# An Antibody Fv on a Bacterial N-Acetyltransferase: Reading the Interface

## The target and its site

The target is an N-acetyltransferase from a Saprospirales bacterium, possibly a single domain of the full protein. Enzymes of this family move an acetyl group from acetyl-CoA onto a substrate. The binder is an antibody Fv, with a heavy chain (HC) and a light chain (LC). Every structure and every binding effect described here is computed; none has been measured in a laboratory.

Target sequence: MKIQIREIKEYKLDPEMAAKIAYLLQGSFSGYPRGKHFLHQLPSFRLLAESKDTLEGHVAIHHRIISCGEMIYNIFGISDLCVTEKSRKTGIATDLMTKLEQMAVEAQIDFLVLVTNVHEFYAKNGFERAENVCRWVMVQNNKSLGLVRRRVEDGLMYKKLSDLDWPNGELDLMGHIF

Starting design: VH: EVQLVESGGGLVKPGGSLKLSCTASGFTFSSYAMSWVRQTPEKRLEWVAFINLKSDYIYYPDTVKGRFTISRDNAENTLYLQMSSLKSEDTAIYYCARVFRGTLDYWGLGTTLTVSS VL: DIQMTQSPSSLSASLGGRVTITCKASQDIVQAVAWYQHKPGKGPRLLIHYAYISQPGIPSRFSGSGSGRDYSFSISNLEPEDVATYYCLQYYDGFSFGAGTKLELK

Computed backbone of the complex, before any changes:
């Protein structure tokens, strides 16, 4: 299987690819909204793993700043990492994450950040668990419901990419959770 | 300046045990994962252990699994490698290395372990 | 287990010259490759990571390139201080080193 990974900026995403992504997400995540290629907000860009005419894998990236006290951090928030059932255990998820980290290092991103319940996979890739209380905008059914302040239920993980240390205090995600 | 200083190497008979130490300075030790890497007499480099920031994720290659134990004391800025059931194949220079951006960005000078009769 | 096949095992070149060292991975490693310089009595020194990204403070005469399974490292304008053994490392899955290349000046 010949896999090519490409970046696509969200504003350049055409309806045909958006539909392919929505189909992949529906099959990958229980309860993902039918026909949607995002949950809370559109990402900044995506990495797509493709073979010929088939979308085999996907990850969405939310490029933003977050803060703790007076400090700000430049991050890539990672969401919706998935691979087709047929392509599982072929290393595509690792390929996507490896390419993403290379991009992040080159762009001088401080942290990769994500929420996951599959901690072992990410720990083997150098991510660390975090226990910070976070603030974020709650979004449901395309509506902002207000600010939430609590620990992330599934688990927050990060990977350090600069000389800045991960803060111990309360994190403001300065937007939706990813 | 990042500095990593290994100690505790020496001569040990087969089946013996030895504990290596690595003292870190010039960076926030508790913010970095760490590894041990060894160089064999044939000048081959071999990874031997990995430990994350909080010691809750630890990995070994099959060649040393069950015989070597990596640990760290973040309050003392020190990394350890406890080696037991030593074999002649374990003869090497052992390096302490910092893990950053997926790879090993700073290494110590190494400490020599010799396993022979 | 990912194998890194490094060549040549040794080479000799003139001051001011250029050399190229290669590593071939047993599988695609998506540019998760680093290059190290190792001198006797010192620890290895990281020069290049992610195939082509230089560490801070590394002279521009050191460079890396490649993709897929095939990677190259080059030194231009060779200086006496460049006499060393050079290693590649894959860090896509675990850590695996090439066998090393000993560089000497003529």
């Amino acid at each position: 299987m010949k896999i090519q990974i490409r970046e696509i900026k969200e504003y350049k995403l055409d309806p045909e690819m958006a539909a392919k992504i929505a189909y992949l997400l529906q099959g990958s995540f229980s309860g993902y909204p039918r026909g949607k290629h995002f949950l809370h907000q559109l990402p900044s860009f995506r990495l797509l793993a493709e073979s010929k005419d088939t979308l085999e894998g996907h990850v969405a990236i939310h490029h933003r700043i977050i803060s703790c006290g007076e400090m700000i951090y430049n991050i890539f928030g990672i969401s919706d990492l998935c691979v087709t059932e047929k392509s599982r255990k072929t290393g595509i998820a690792t390929d996507l994450m490896t390419k993403l980290e290379q991009m992040a290092v080159e762009a001088q991103i401080d942290f990769l950040v994500l929420v996951t319940n599959v901690h072992e996979f990410y720990a083997k890739n150098g991510f660390e668990r975090a226990e910070n209380v976070c603030r974020w905008v709650m979004v449901q059914n395309n509506k902002s419901l207000g600010l939430v302040r609590r620990r992330v239920e599934d688990g927050l993980m990060y990977k350090k990419l600069s000389d800045l240390d991960w803060p111990n205090g309360e994190l403001d995600l300065m937007g939706h959770i990813f | 300046e990042v500095q990593l200083v290994e100690s505790g190497g020496g001569l040990v008979k087969p089946g013996g045990s030895l504990k290596l130490s690595c003292t870190a300075s010039g960076f926030t030790f508790s913010s970095y994962a760490m590894s041990w890497v060894r160089q064999t007499p044939e000048k081959r480099l071999e990874w031997v252990a990995f430990i994350n920031l909080k010691s809750d994720y630890i990995y070994y290659p099959d060649t040393v699994k069950g015989r070597f134990t990596i640990s760290r004391d973040n309050a003392e800025n020190t990394l350890y490698l406890q080696m037991s059931s030593l074999k002649s194949e374990d003869t090497a220079i052992y390096y302490c290395a910092r893990v950053f951006r997926g790879t090993l960005d700073y290494w110590g000078l190494g400490t020599t372990l010799t396993v022979s009769s | 287990d990912i194998q890194m096949t490094q060549s040549p095992s040794s080479l000799s070149a003139s001051l001011g010259g250029r050399v190229t060292i290669t590593c071939k991975a047993s599988q695609d490693i998506v540019q998760a490759v680093a290059w190290y310089q190792h001198k006797p009595g010192k620890g290895p020194r990281l020069l290049i990571h992610y195939a082509y990204i230089s560490q801070p403070g590394i002279p521009s005469r050191f460079s890396g390139s490649g993709s897929g399974r095939d990677y190259s490292f080059s030194i231009s304008n060779l200086e006496p201080e460049d006499v060393a053994t050079y290693y590649c490392l894959q860090y896509y899955d675990g850590f695996s080193f090439g066998a090393g290349t000993k560089l000497e000046l003529k």

Residues are numbered sequentially along each chain shown.

The site is strongly polar. One target helix offers Asp95, Thr98, Glu101, Gln102, Val105 and Glu106, and mostly faces the LC. A second helix ends near Ala123 and Lys124 and runs into a loop holding Gly126 and Glu128, which faces the HC. Beside them lie Lys160 on a strand and the loop from Leu161 to Asp165. Acidic side chains are common, lysines sit among them, and greasy surface is scarce.

## Between the Gln102 helix and the Lys160 strand

The first mutant carries two HC edits, L53Y and R101Y. In the starting design, Leu53 in CDR-H2 packs against target Glu128. Arg101 in CDR-H3 packs on Val105 and Leu161, and its side chain hydrogen-bonds to the backbone of Leu161. The pair ranks far worse than the starting design, which stays the running best. The antibody can no longer be placed on the target with confidence, so there are no new contacts to read. Tyrosine lacks arginine's positive charge, which may matter at position 101, but two edits made together cannot be told apart.

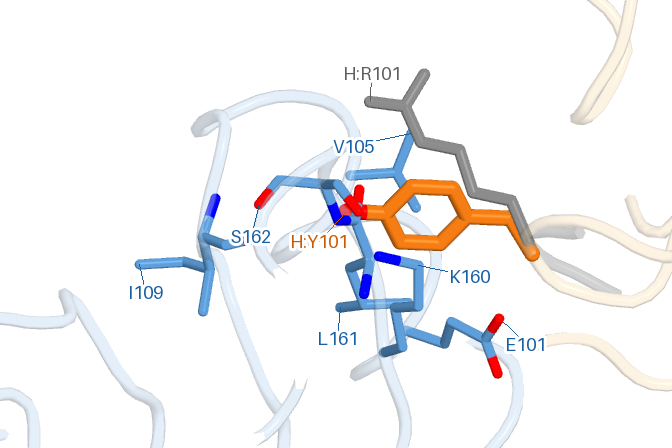
Close-up of HC R101Y laid onto the earlier design's pose, with the old side chain gray, the new one orange and target residues, including Val105 and Leu161, blue. Only one of the repeated predictions is pictured each time, with dashes for its possible hydrogen bonds; the description keeps to bonds found in a majority of the models.

The next mutant joins HC Y32V to LC Y50D. HC Tyr32 packs on target Lys160. LC Tyr50 packs on Glu101, Gln102 and Val105, hydrogen-bonds to Glu101, and bonds to Gln102 through its own backbone. Computed binding goes down sharply, and both edits are dropped. The predicted complex loses its definition here too. An aspartate near Glu101 would set two negative charges close together, a plausible contributor, although Y32V could be responsible as well.

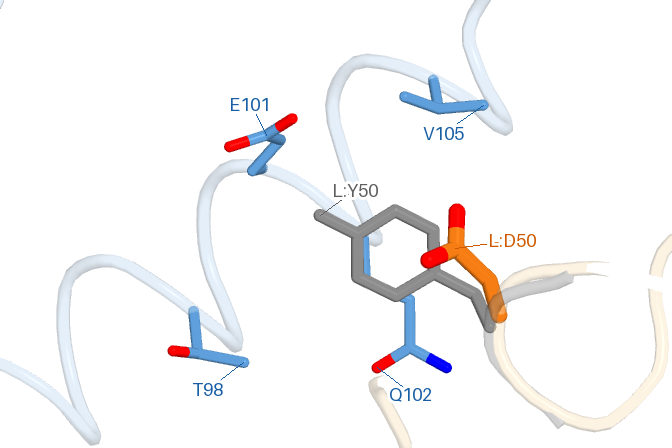
Close-up of LC Y50D laid onto the earlier design's pose, near target Thr98, Glu101, Gln102 and Val105.

HC L104F is a single edit in CDR-H3, at a leucine with no lasting contact to the target. This mutant outperforms the starting design in silico, and Phe104 is carried forward into the running best. The new ring does not settle against the target either. The contacts therefore do not explain the gain; any benefit would have to be indirect.

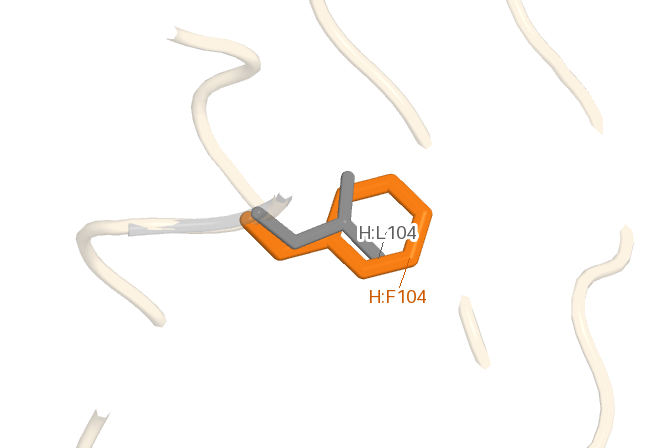
Close-up of HC L104F, where no target residue is close enough to be drawn.

LC V30Y changes a CDR-L1 valine that packs on target Asp95 and Thr98. The edit is expected to hurt badly, and Val30 stays. No dependable arrangement of the two proteins emerges with Tyr30, so its contacts cannot be described. A likely reason is size: tyrosine is much larger than valine, and the space beside the helix may not hold it.

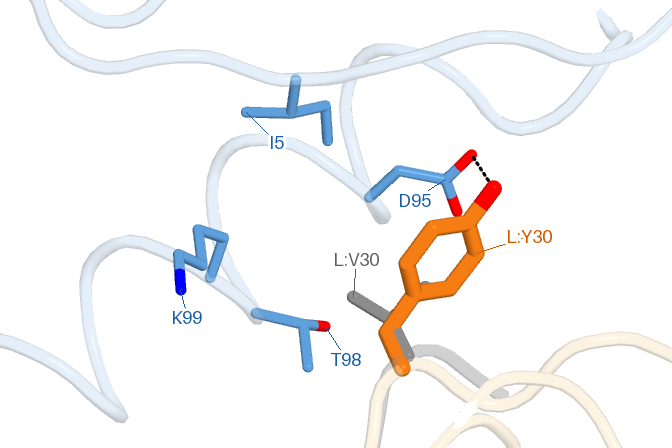
Close-up of LC V30Y, with target Ile5, Asp95, Thr98 and Lys99.

## CDR-H3 over Val105 and Leu161

Two HC edits come together in the next mutant, N52H and R101W. Asn52 in CDR-H2 packs on target Glu128 and hydrogen-bonds to it. Arg101 still packs on Val105 and Leu161 and holds the Leu161 backbone. The predicted effect is strongly negative, and the running best is unchanged. The binding mode is again uncertain. Tryptophan, like tyrosine, is uncharged and may not replace what arginine does, but N52H shares the result and its part is unknown.

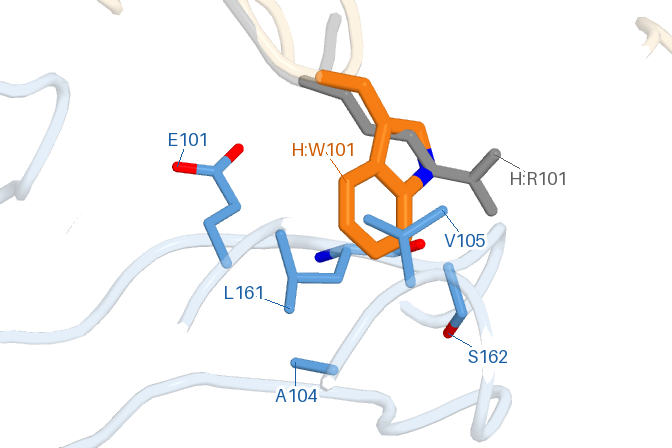
Close-up of HC R101W laid onto the earlier design's pose, with target Glu101, Ala104, Val105, Leu161 and Ser162.

HC G102R alters the neighboring position, where a glycine just grazes target Glu101. The mutant ranks far worse than the running best and is set aside. It leaves no trustworthy view of where Arg102 would go. The probable difficulty is bulk, since a long side chain is being added where there was none.

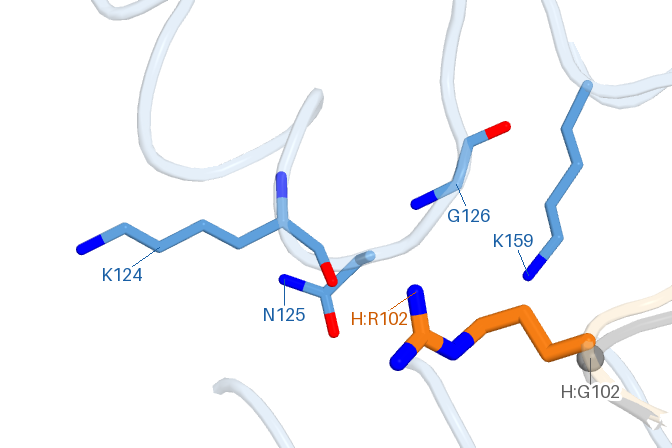
Close-up of HC G102R laid onto the earlier design's pose, near target Lys124, Asn125, Gly126 and Lys159.

HC R101Y now appears alone, replacing the arginine that packs on Val105 and Leu161 and bonds to the Leu161 backbone. By itself it underperforms in silico by a wide margin, and Arg101 is kept. The docked arrangement is lost once more. This isolates the position: R101Y is enough to produce the poor prediction, while L53Y, its earlier partner, remains unjudged. The inference that arginine's charge matters here fits both aromatic replacements.

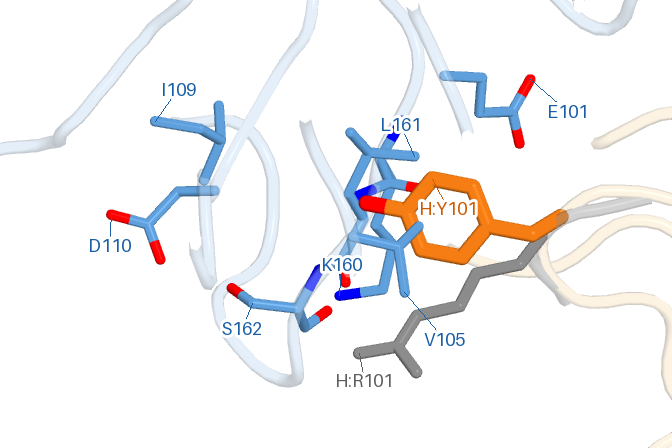
Close-up of the single edit HC R101Y laid onto the earlier design's pose, with target Glu101, Val105, Lys160 and Leu161 among the residues drawn.

## CDR-H2 beside Glu128

This mutant combines HC L53A with LC F95Y. Leu53 packs on target Glu128, while Phe95, in CDR-L3, has no steady contact with the target. Together they rank far better than the running best, and both are carried forward. Ala53 still packs on Glu128 and now also hydrogen-bonds to it through its own backbone. Tyr95 stays clear of the target. Elsewhere, HC Ser31 gains packing on Lys160, while LC Tyr52 gives up a hydrogen bond to Gln102. The smaller side chain may let the HC backbone approach Glu128, but the gain belongs to the pair, and F95Y's share cannot be read from contacts.

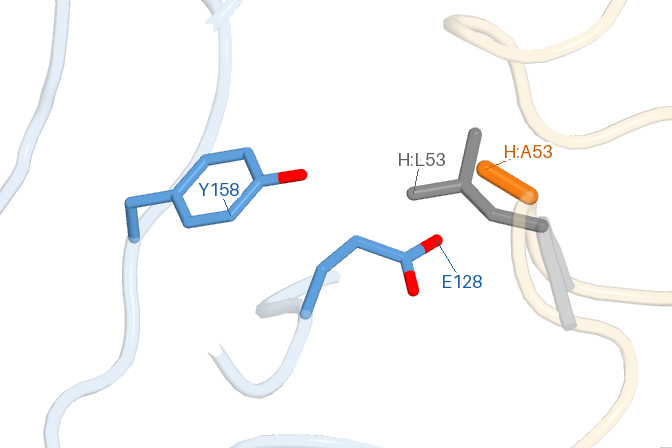
Close-up of HC L53A, with target Glu128 and Tyr158.

HC Y32I and HC Y57F are tried together. Tyr32 packs on target Lys160, and Tyr57 packs on Ala123 and Lys124. Computed binding falls steeply, so both tyrosines stay. No reliable interface remains to inspect. Isoleucine, like the valine tried earlier, removes the aromatic ring that lies against Lys160, and that is a reasonable suspect. Y57F removes just a hydroxyl group, yet it cannot be cleared, because Y32 has changed only in company.

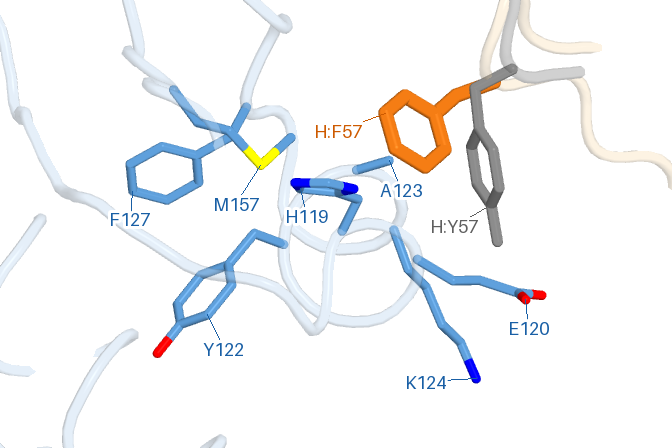
Close-up of HC Y57F laid onto the earlier design's pose, with target Ala123, Lys124 and Phe127 among the residues drawn.

## The light-chain contact with the helix, and the outer loops

LC Y92N is a single edit in CDR-L3. Tyr92 packs on target Thr94, Asp95 and Thr98, hydrogen-bonds to Asp95, and reaches the backbone of Gly91 with its side chain. The mutant is expected to bind far worse, and Tyr92 is retained. Here the contacts can be followed: Asn92 hydrogen-bonds to Asp95 and Thr98 and packs on Thr98, but the packing on Thr94 and Asp95 and the link to Gly91 are gone. LC Tyr52 also stops packing on Gln102. Asparagine is probably too small to cover the surface that tyrosine covers, and an extra hydrogen bond does not make up for it in the prediction.

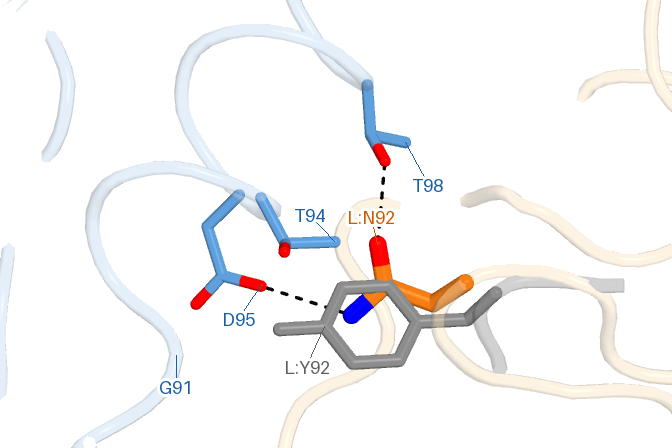
Close-up of LC Y92N, with target Gly91, Thr94, Asp95 and Thr98.

The following mutant pairs HC F100V with LC Y52H. Phe100 packs on target Lys160, Leu161 and Ser162. Tyr52 packs on Gln102 and Glu106 and hydrogen-bonds to Glu106. The predicted effect is heavily negative, and neither edit is kept. The modelled partners no longer hold a definite position. Both edits remove a large aromatic ring, six-membered and broad, in favor of something smaller, which may cost packing, but the loss cannot be assigned to either one.

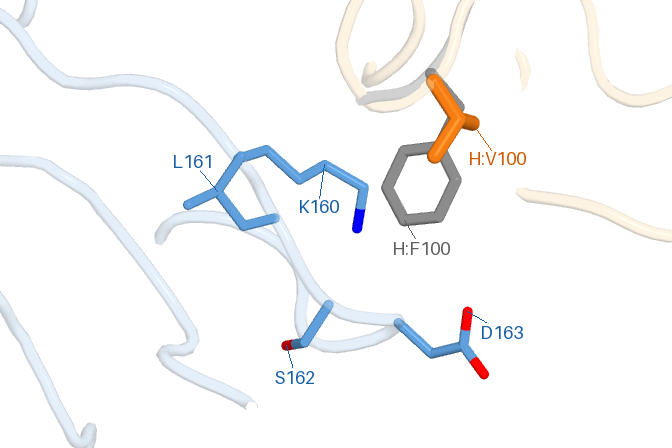
Close-up of HC F100V laid onto the earlier design's pose, with target Lys160, Leu161, Ser162 and Asp163.

HC T28I and HC Y57I follow. Thr28 in CDR-H1 packs on target Asp165 and hydrogen-bonds to it, and Tyr57 packs on Ala123 and Lys124. This mutant also ranks far below the running best, which does not change. Its contacts cannot be trusted enough to describe. Isoleucine's side chain cannot form a hydrogen bond, so the Thr28 link to Asp165 would be lost; whether that or the change at Tyr57 matters more is open.

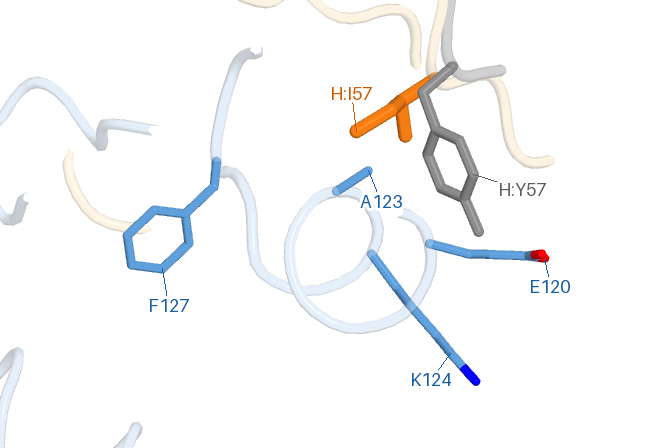
Close-up of HC Y57I laid onto the earlier design's pose, with target Glu120, Ala123, Lys124 and Phe127.

## CDR-H1 at the Gly126 loop

HC A33Q places a longer, polar side chain at a CDR-H1 alanine that makes no steady contact with the target. The mutant outperforms the running best in silico, and Gln33 is carried forward. Its side chain hydrogen-bonds to the backbone of Gly126 and to Glu128, and it packs on Gly126. HC Ser31 also gains packing on Asp165. The likely reason is that glutamine is long and polar enough to meet polar groups that alanine leaves unused.

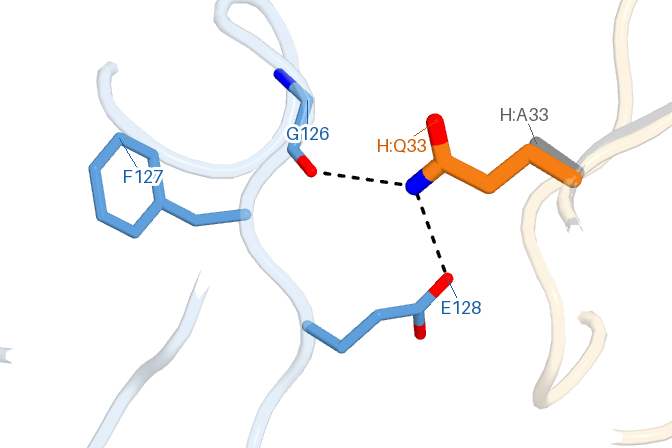
Close-up of HC A33Q, with target Gly126, Phe127 and Glu128.

## The Gln102 helix face and the Glu128 edge

LC A32F enlarges a CDR-L1 alanine that lightly brushes target Thr98. Computed binding drops by a large amount, and Ala32 stays. Phe32 does pack on Thr98, but LC Gln31 loses both its packing and its hydrogen bond with Gln102, and HC Gln33 no longer packs on Gly126. The added bulk probably disturbs its neighbors, so one contact is gained at the expense of several.

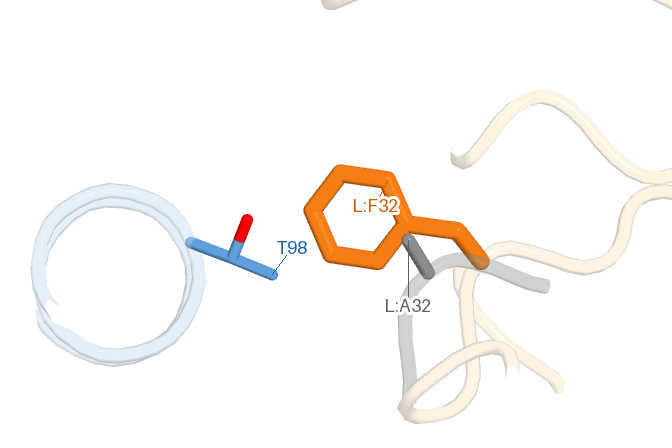
Close-up of LC A32F, with target Thr98.

LC Y50W returns to the CDR-L2 tyrosine that packs on Glu101 and Gln102, hydrogen-bonds to Glu101, and bonds to Gln102 through its backbone. The prediction is level with the running best, and Tyr50 is kept. Trp50 loses the Glu101 hydrogen bond, retains the backbone bond to Gln102, and packs more widely, on Thr98, Glu101, Gln102 and Val105. LC Val30 also picks up packing on Lys99. The broader aromatic surface may offset the lost hydrogen bond.

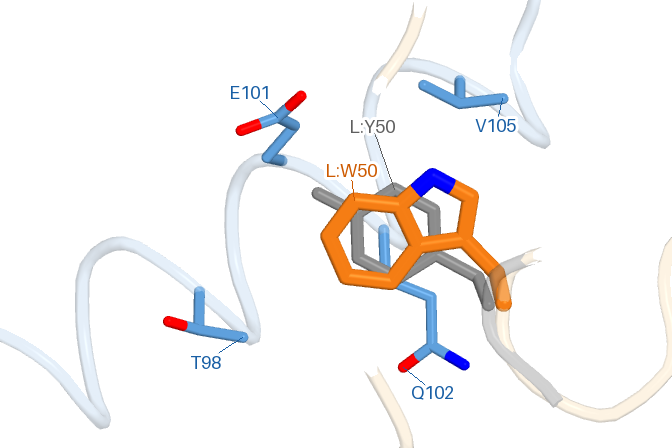
Close-up of LC Y50W, with target Thr98, Glu101, Gln102 and Val105.

HC A53I enlarges the CDR-H2 alanine that packs on Glu128 and bonds to it through its backbone. It ranks about even with the running best, and Ala53 remains. Ile53 keeps both contacts with Glu128, while HC Ser31 loses its packing on Lys160. A bond made by the backbone need not depend on the side chain, which may be why the larger residue changes so little.

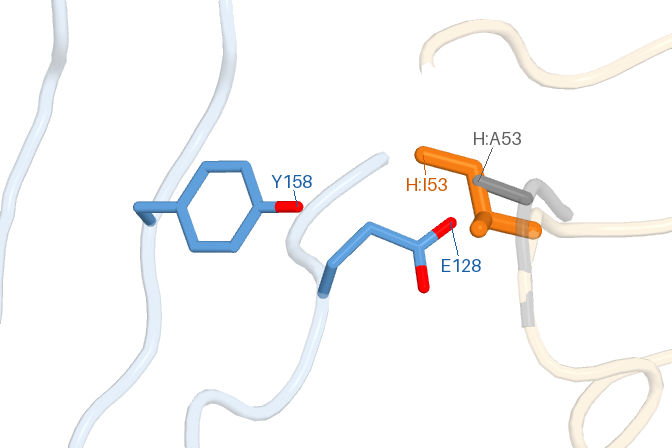
Close-up of HC A53I, with target Glu128 and Tyr158.

## The assembled interface

The overall best is the starting design with four edits: HC A33Q, HC L53A, HC L104F and LC F95Y. It is predicted to bind far better than the starting design, with a confidently modelled interface.

Final design: VH: EVQLVESGGGLVKPGGSLKLSCTASGFTFSSYQMSWVRQTPEKRLEWVAFINAKSDYIYYPDTVKGRFTISRDNAENTLYLQMSSLKSEDTAIYYCARVFRGTFDYWGLGTTLTVSS VL: DIQMTQSPSSLSASLGGRVTITCKASQDIVQAVAWYQHKPGKGPRLLIHYAYISQPGIPSRFSGSGSGRDYSFSISNLEPEDVATYYCLQYYDGYSFGAGTKLELK

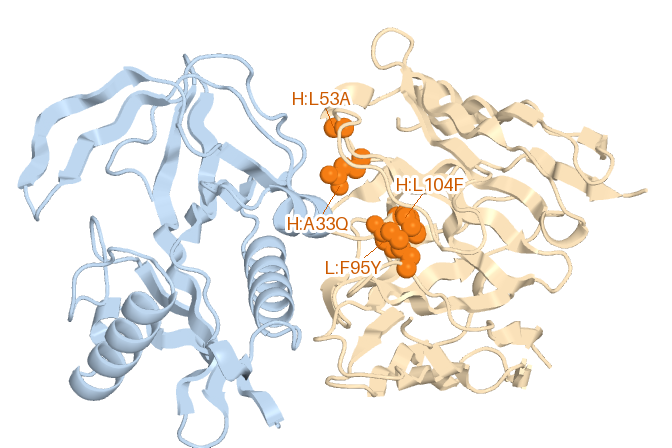
The whole final complex, with the target pale blue, the binder pale orange, and the side chains that differ from the start shown as orange spheres.

## What this target wants from a binder

The predictions favor a polar HC edge around Glu128 and Gly126. A long, polar, uncharged side chain at HC 33 is the clearest gain, from a single edit. At HC 53, alanine and isoleucine are predicted to do equally well, each with a backbone bond to Glu128; whether leucine was a handicap is unproven, since L53A arrived with F95Y.

In CDR-H3, Arg101 looks essential in the predictions: tyrosine alone fails there, and tryptophan fails in a pair. Gly102 is best left small. Phenylalanine at HC 104 is favored for reasons the contacts do not show.

On the LC, position 92 favors a tyrosine that both packs and hydrogen-bonds along the helix. Position 50 accepts tyrosine or tryptophan, while aspartate beside Glu101 is a doubtful choice. Val30 and Ala32 are best kept compact, as larger aromatics there are predicted to be costly.

Other positions call for caution. HC Thr28, Tyr32, Asn52, Tyr57 and Phe100, and LC Tyr52, changed only in losing pairs, so keeping them is prudent rather than proven. LC Asp93, modelled in a salt bridge with Lys124, and HC Asp56, close to the like-charged Glu128, were never varied.

Overall, the predictions favor aromatic side chains that also hydrogen-bond, an arginine at Leu161, and polar reach toward Gly126 and Glu128. They advise against added bulk where the fit is close, and against trading a broad contact for a small one.